The target was a bacterial NUDIX domain-containing protein, a member of a family best known for hydrolysing nucleoside diphosphate derivatives. Its binding site lay along an extended loop, bordered by strands and the end of a helix.

Target sequence: MQRQYPNYPIPAVSGLIINPQGEVLLVQRAHEPGKGQWSLPGGMVNLGETLQQALRREVEEECGIKIEVIKLLAAFDRIFRDDKGSINYHYVVINFLCRWKSGLLCTGSDSKDARWYRPEELSMLDITPGVGEFILQTYAEENIK

The starting design was a helical minibinder of 71 residues: DPEVEEAIRQMRELIELFLEQGDYSLAKGAARYLEQFLNGDPETQARKIRAGKPAYAAHMKEAEEERRRRQ

Structure prediction before any mutation:
């Protein structure tokens, strides 16, 4: 599936993943758009996968952990334009609340980093615009401690 | 460094546990975690030690509970 200048919006998933210590999983983007920013882990949905299957697969491949998917939280439009105004990326991202189930957090083969953060630590990060607010809002709404 | 040595021992123990359980995906992840730890600078190692302790404890607790259920 072509990621740049796609003929159609690309279905993707992401997870707001909480560990037993009440920390949230963030990954550092290795590629454009948003290279270097911290954001929620996820990826594209492959043909034949349910949304939850895609999320479990992406997190296992990229983060080395298994998760329990709890509930759908939100849907996001990720639309990016180049200097000429053409759409060079367009994702429809379905986000789920998840819990860490097993495994040690690591990164895949890319240069991305992956870390557990307390919500009070988010202000110190170069985080994708809107993601920090979304995490804090979810912590409050779901009473995460 | 005793903290580093203990962390390596814990990571090796987790790899062995995952292999015994037949969870080769988690075993592969734990091996990658150990590789990244060994290649990391002291700050990275310290962070991974802190993050890894709760995961290690959770897995060992679950394994001990499983053993008791079989008795």
């Amino acid at each position: 599936m072509q990621r740049q200048y796609p003929n159609y919006p690309i279905p993707a998933v992401s997870g707001l993943i909480i560990n037993p210590q009440g920390e949230v999983l963030l990954v550092q983007r290795a590629h454009e758009p948003g290279k270097g920013q911290w954001s929620l882990p996820g990826g594209m949905v492959n043909l034949g996968e349910t949304l939850q299957q895609a999320l479990r697969r992406e997190v296992e491949e990229e983060c080395g952990i298994k998760i329990e998917v709890i509930k759908l939280l939100a849907a996001f439009d990720r639309i990016f334009r180049d200097d000429k105004g053409s759409i060079n990326y367009h994702y429809v991202v379905i986000n789920f609340l998840c819990r860490w189930k097993s495994g040690l957090l690591c990164t895949g083969s890319d240069s991305k980093d992956a870390r557990w953060y307390r919500p009070e630590e988010l202000s110190m990060l170069d985080i994708t615009p809107g993601v920090g607010e979304f995490i804090l809002q979810t912590y409050a709404e779901e009473n995460i401690k | 460094d005793p903290e580093v040595e203990e962390a390596i021992r814990q990571m090796r123990e987790l790899i062995e546990l995952f292999l015994e359980q037949g969870d080769y995906s988690l075993a592969k992840g734990a091996a990658r975690y150990l590789e990244q730890f060994l290649n990391g600078d002291p700050e990275t190692q310290a962070r991974k030690i802190r993050a890894g302790k709760p995961a290690y404890a959770a897995h060992m607790k679950e394994a001990e509970e499983e053993r008791r259920r079989r008795q």

The binder's Leu14, Arg32, Tyr33 and Gln36 met the target loop from Leu104 to Thr107. On one flank, binder residues Asp23, Ser25 and Leu26 reached the target's Glu60, Lys66 and Ser102, while the binder's third helix ran past the target's Arg115, Gln21 and Trp100. All structures and binding effects described here were predicted from computer-generated interfaces, and none was measured.

Per the model, the first edit to the binder, Gln36→Ser, probably lowered affinity for the target. From the second helix, the glutamine had hydrogen-bonded to both the backbone and the side chain of the target's Thr107. Serine, also polar but much shorter, made no lasting contact, which suggested that reach mattered here. The edit was dropped.

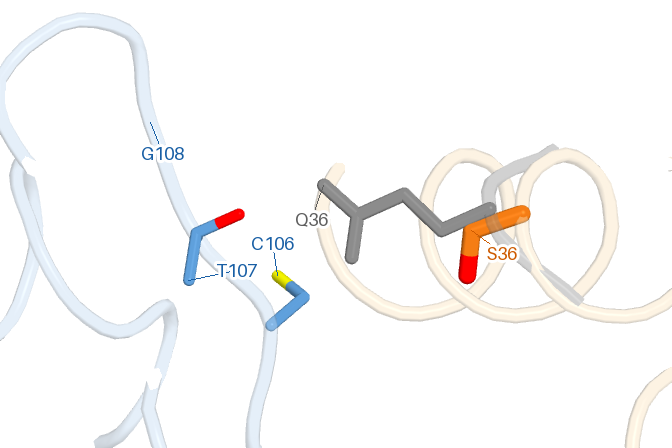
Gln36→Ser beside target residues Cys106, Thr107 and Gly108, with the old side chain in gray, the new one in orange and the target's residues in blue. Throughout, dashed lines are the polar contacts of just the one model drawn; the description keeps to bonds found in a majority of the models.

There was reason to expect that the next mutant, Ser25→Asp with His59→Tyr, bound far more weakly. Ser25 had hydrogen-bonded to the target's Glu60, while His59 had rested against the target's Trp100 and Ser102 and bonded to the backbone of Gly103. The mutant could not be placed reliably on the target. Aspartate may have repelled Glu60, or tyrosine may have been too long for the histidine's niche. Neither edit was kept.

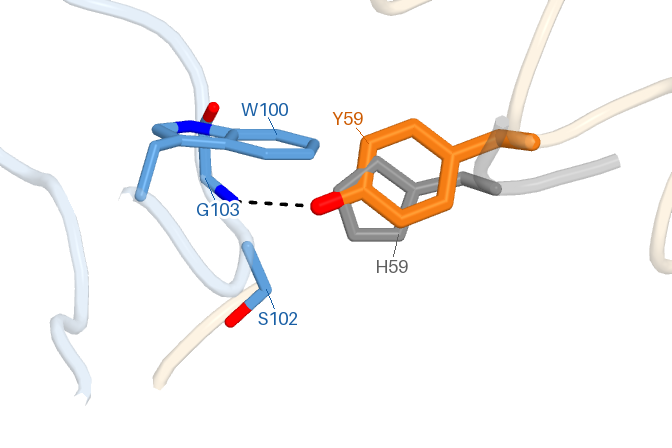
His59→Tyr with target residues Trp100, Ser102 and Gly103.

The pair Arg32→Leu and Pro54→Thr was expected to weaken binding, and was set aside. Arg32, in the second helix, had lain against the target's Cys106, whereas the shorter leucine only grazed Cys106 and Thr107. In the third helix, threonine preserved the proline's contact with the target's Gln21. The binder also lost one hydrogen bond from Gln36 to Thr107 and the contact of Ala55 with Trp100, so the changes extended beyond the edited positions.

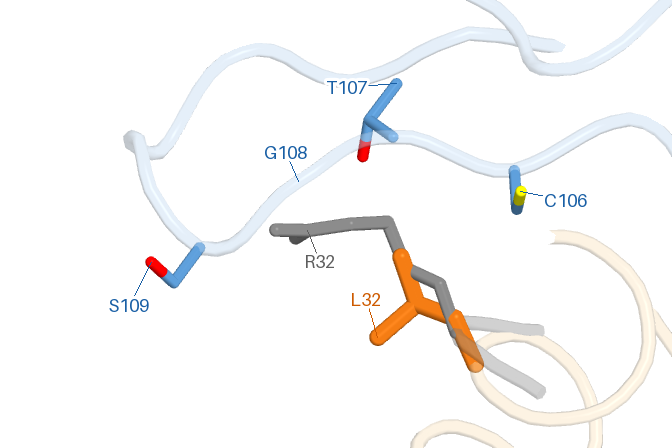
Arg32→Leu next to target residues Cys106, Thr107, Gly108 and Ser109.

Lys48→Tyr and Ala58→Phe, both in the third helix, together tended to improve predicted binding. Lys48 had only brushed the target's Leu105, and tyrosine found no stable partner. Phe58 met the target's Trp100, as alanine had, but offered a broad aromatic surface in place of a methyl group. That was the more plausible source of the gain, although the pair did not isolate it. This mutant became the best design so far.

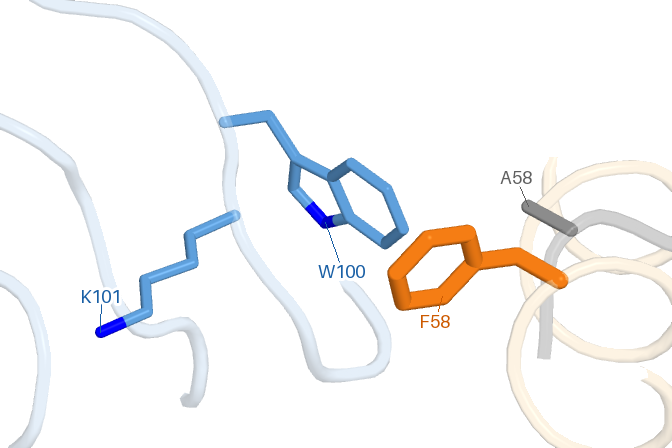
Ala58→Phe with target residues Trp100 and Lys101.

With Arg47→Trp and Phe58→Arg on the binder, predicted affinity fell far below that of the best design so far, which was retained. In that design Arg47 formed a salt bridge with the target's Asp113 and lay against Arg115, despite their like charges. Tryptophan kept the contact with Arg115 but could not supply the salt bridge. Arg58 still touched the target's Trp100, though without a ring to lay against it. Either loss could have contributed.

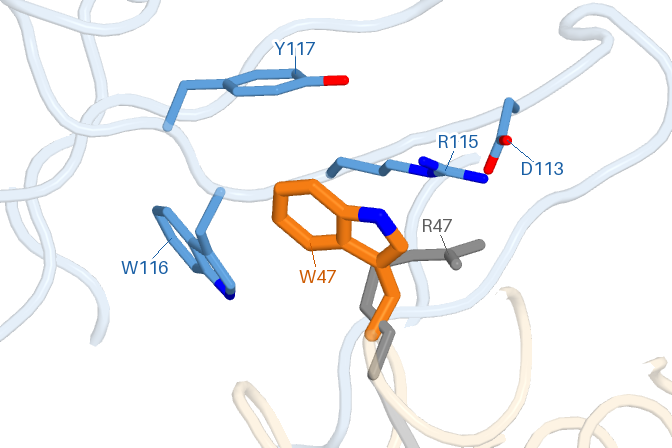
Arg47→Trp among target residues Asp113, Arg115, Trp116 and Tyr117.

The next change combined Ala30→Leu with Ala55→Gly, and the binder's modelled hold became much looser. Ala30, in the second helix, had been at the edge of contact with the target's Leu104, and Ala55, in the third, had touched Trp100. No dependable arrangement of the complex emerged. Leucine may have crowded a tight space, and glycine, which tends to destabilize helices, may have loosened the third helix. Both edits were discarded.

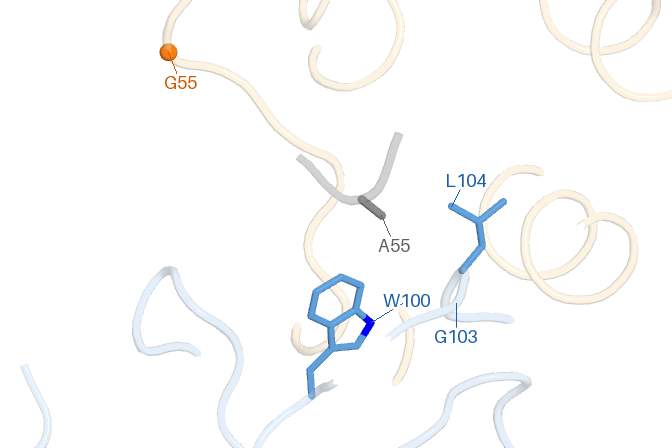
Ala55→Gly, overlaid on the earlier design's pose, with target residues Trp100, Gly103 and Leu104.

According to the model, Leu19→Lys probably reduced affinity, and it was not adopted. Neither side chain at this position in the first helix made sustained contact with the target, so the interface offered no explanation. The leucine may have helped to support the binder's own fold.

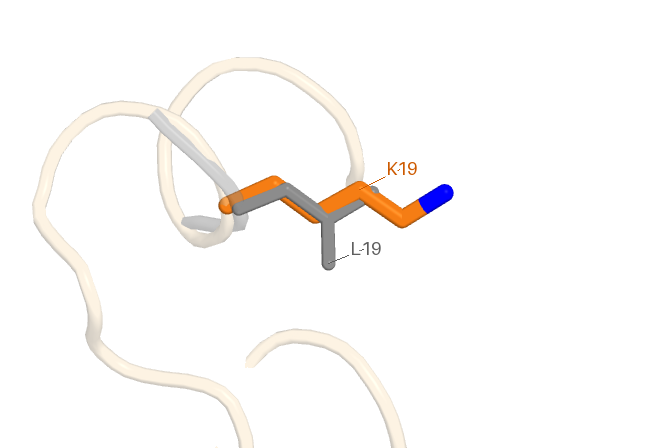
Leu19→Lys, with no target residue near enough to be drawn.

There were grounds to expect that Phe58→Glu made binding weaker. Glutamate still lay against the target's Trp100, but it presented a charged carboxylate where there had been a nonpolar ring. Because this edit stood alone, it supported the inference that the indole of Trp100 was better matched by an aromatic partner. Phenylalanine stayed.

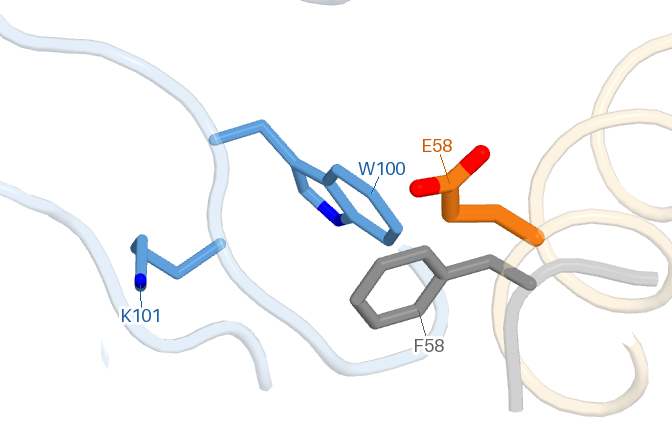
Phe58→Glu beside target residues Trp100 and Lys101.

Gln36→Asn together with Arg47→Leu was expected to weaken binding greatly, and neither was carried forward. The mutant's position on the target was too uncertain for its contacts to be read. Asparagine kept the amide that had bonded to the target's Thr107, but on a shorter stem, and leucine had no charge to offer Asp113. Two polar anchors may thus have been lost at once.

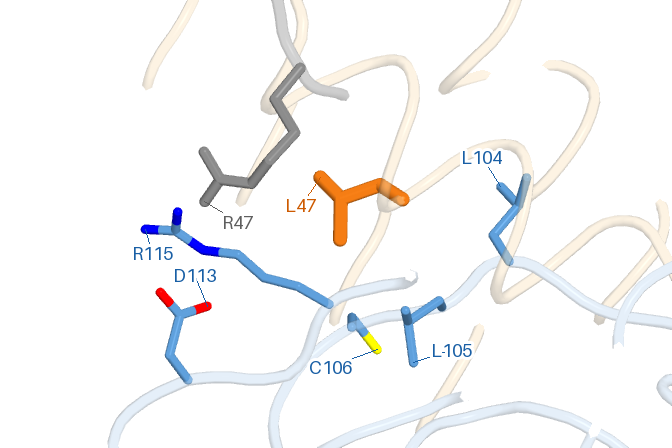
Arg47→Leu, superimposed on the earlier design's pose, with target residues Leu104, Leu105, Cys106, Asp113 and Arg115.

Gly52→Glu, in the third helix, tended to worsen predicted binding and was rejected. Glycine had only skimmed the target's Leu104, whereas glutamate pressed against Leu104 and Leu105 and hydrogen-bonded to the backbone of Leu105. These added contacts did not account for the result. Fitting a long polar side chain against the leucines may have cost more than it returned.

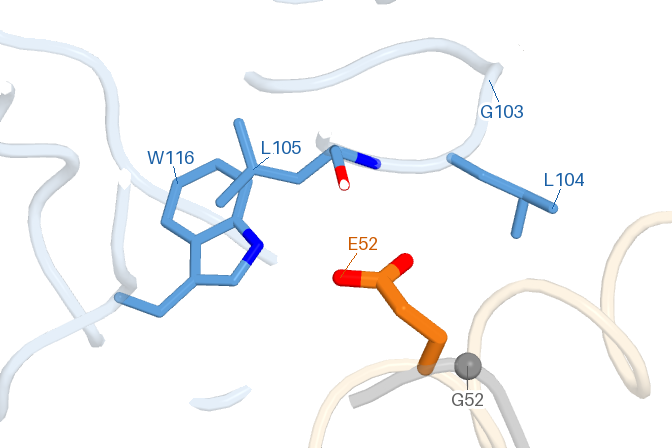
Gly52→Glu with target residues Gly103, Leu104, Leu105 and Trp116.

With Ala51→Glu, one position earlier, computed affinity rose above that of the best design so far, and this mutant took its place. Alanine had scarcely reached the target's Trp116, but glutamate was long enough to lie against it, which may have supplied the gain. Meanwhile the binder's Gln36 traded its hydrogen bond with the Thr107 side chain for a packing contact, while keeping its bond to the backbone.

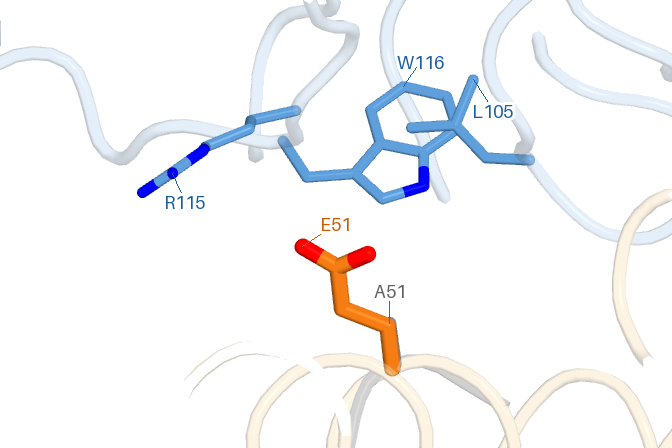
Ala51→Glu near target residues Leu105, Arg115 and Trp116.

The following change, Arg47→His with Gly52→Gln, left the predicted hold much looser and was abandoned. Histidine, shorter than arginine and mostly uncharged at neutral pH, stayed against the target's Arg115 but lost the salt bridge to Asp113. Gln52 made only the same marginal contact with the target's Leu104 as glycine, and the binder's Gln36 no longer nestled against Thr107. The missing salt bridge was a likely contributor, though the glutamine could have shared the cost.

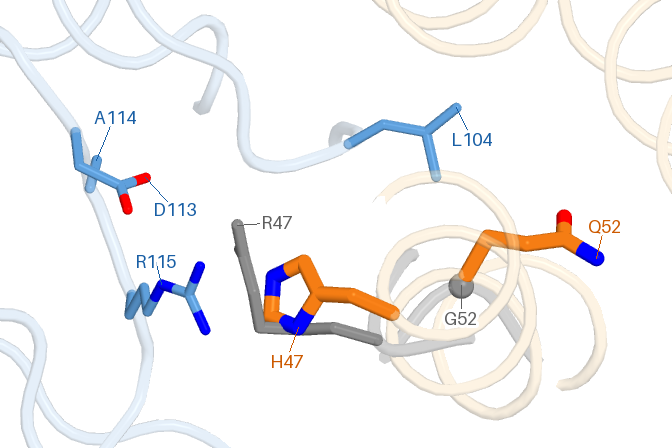
Arg47→His and Gly52→Gln with target residues Leu104, Asp113, Ala114 and Arg115.

Per the model, Leu26→Tyr with Arg47→Pro probably lowered affinity sharply. Leu26, early in the second helix, had fitted against the target's Lys66 and Ser102, but no trustworthy binding geometry was found for the mutant. Tyrosine may have been too bulky there. Proline removed the charge that had paired with the target's Asp113 and, lacking a backbone amide hydrogen, could also have distorted the third helix. The best design so far stood.

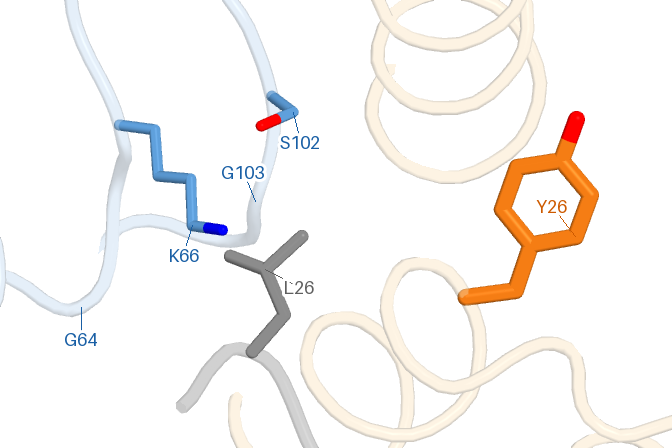
Leu26→Tyr, laid over the earlier design's pose, with target residues Gly64, Lys66, Ser102 and Gly103.

There was reason to expect that Arg47→Glu with Glu51→Tyr made binding much weaker, and the pair was not retained. Glu47 lost steady contact with the target, as might be expected of an acid near Asp113. Tyr51 touched the target's Trp116 and Glu23 and hydrogen-bonded to the latter. Elsewhere, the binder's Arg50 gained a salt bridge to Glu23, Leu26 reached the target's Ile65, and Gln36 swapped packing for a hydrogen bond at Thr107, while Pro54 left the target's Gln21. The new contacts apparently did not offset the losses.

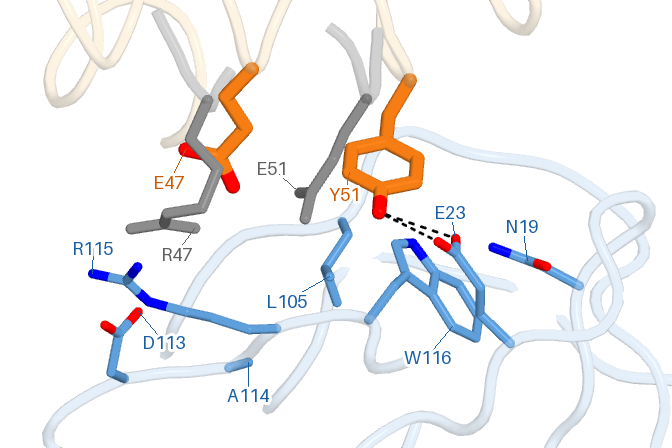
Glu51→Tyr and Arg47→Glu among target residues Asn19, Glu23, Leu105, Asp113, Ala114, Arg115 and Trp116.

Arg12→Lys was expected to leave binding about as it was. The edit preserved a positive charge in the first helix, and neither residue engaged the target consistently. With no advantage to the exchange, arginine remained.

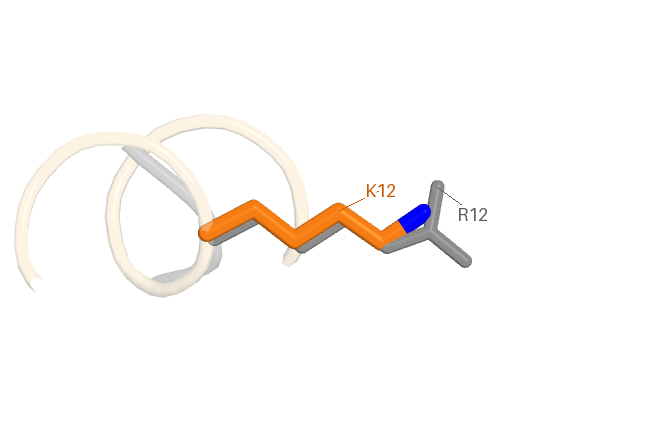
Arg12→Lys, which had no target residue close enough to show.

Ala57→Asp, in the third helix, tended to leave predicted binding alone. Although it adjoined the binder's Phe58, this position made no persistent contact with the target before or after the edit, which probably explained why an added charge was tolerated. The best design so far was unchanged.

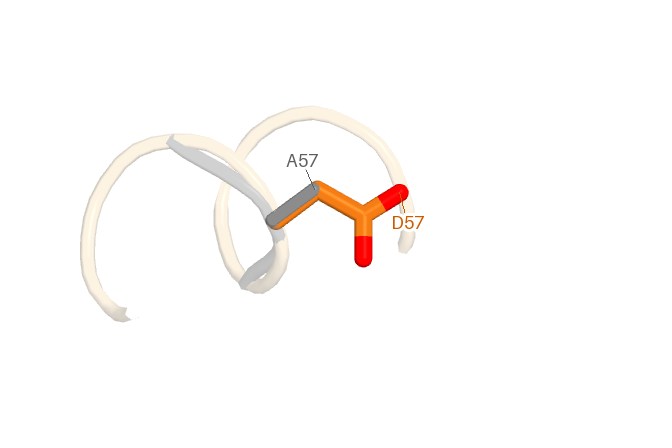
Ala57→Asp, with no target residue within drawing range.

With Pro54→Glu on the binder, predicted affinity increased, and the mutant became the best design so far. Proline had rested against the target's Gln21, which glutamate only grazed. The binder's Ala55 gained contact with the target's Leu104, while Glu51 lost its contact with Trp116. These exchanges did not clearly explain the gain, but removing a proline may have let the third helix settle more favorably.

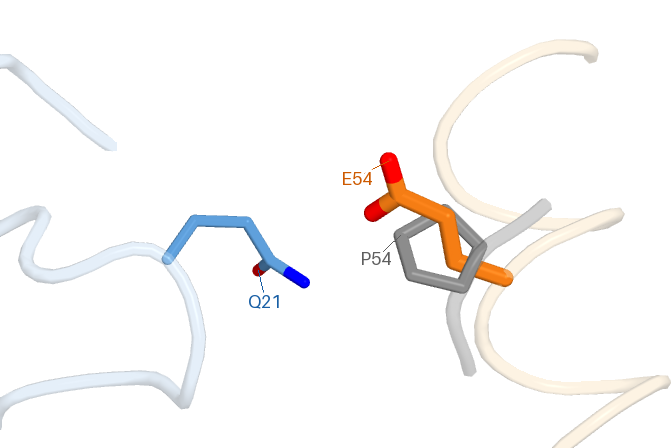
Pro54→Glu beside the target's Gln21.

The next change was Leu14→Phe, in the first helix, and the modelled hold became far looser. Both side chains met the target's Leu104, but the larger ring appeared to shift the interface. The binder's Leu26 gained contact with Ile65, Phe58 reached Pro20, and Ala55 moved from Leu104 to Trp100. At the same time, Gln36 lost its packing against the target's Thr107, and His59 its contact with Ser102. Leucine was kept.

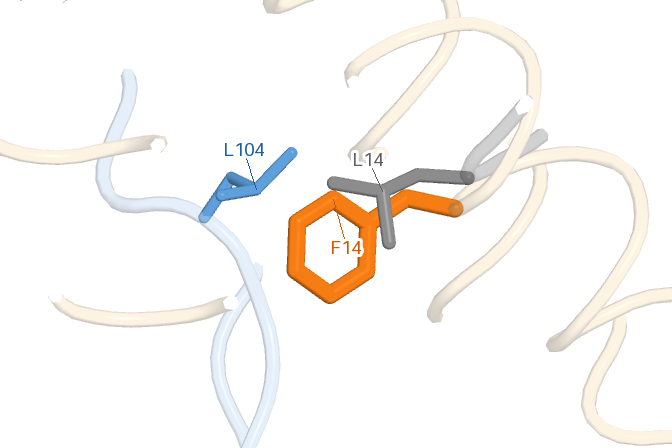
Leu14→Phe against the target's Leu104.

The best design overall therefore carried Lys48→Tyr, Ala51→Glu, Pro54→Glu and Ala58→Phe, all in the third helix. It was predicted to bind far better than the starting design, and its interface was modelled with confidence.

Final sequence: DPEVEEAIRQMRELIELFLEQGDYSLAKGAARYLEQFLNGDPETQARYIREGKEAYAFHMKEAEEERRRRQ

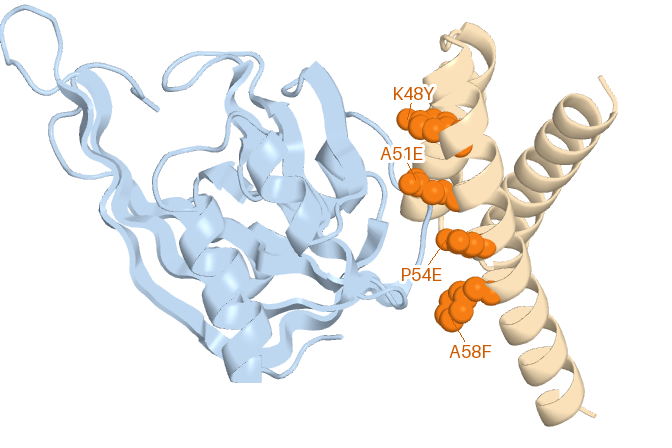
The whole final complex, with the target in pale blue, the binder in pale orange and the side chains that differed from the start as orange spheres.

The predictions favored a binder that covered the target's Leu104 to Cys106 stretch with Leu14, Tyr33, Ala55 and the long side chain of Arg32, which also bonded to the backbone of the target's Glu61. Beside this patch, they preferred a full-length glutamine at binder position 36 to reach Thr107, and an aromatic ring at position 58 against Trp100. Glutamate was favored over alanine at binder position 51 and over proline at 54, although neither ended with a firm target contact.

Around the rim, the favored design paired the binder's Asp23 with the target's Lys66, Ser25 with Glu60, Glu43 with Arg115 and Arg47 with Asp113. Binder residue Leu26 lay against Lys66 and Ser102, and His59 bonded to the backbone of Gly103. Every mutant that replaced Arg47 was predicted to bind far worse, so a long, positive side chain seemed advisable there, though each of those mutants carried a second edit. Single edits argued against an aromatic ring at binder position 14, lysine at 19, serine at 36, and glutamate at 52 or 58. Overall, the predictions favored side chains matched in size and chemistry to their partners, and gave no assurance that extra bulk or extra contacts would help.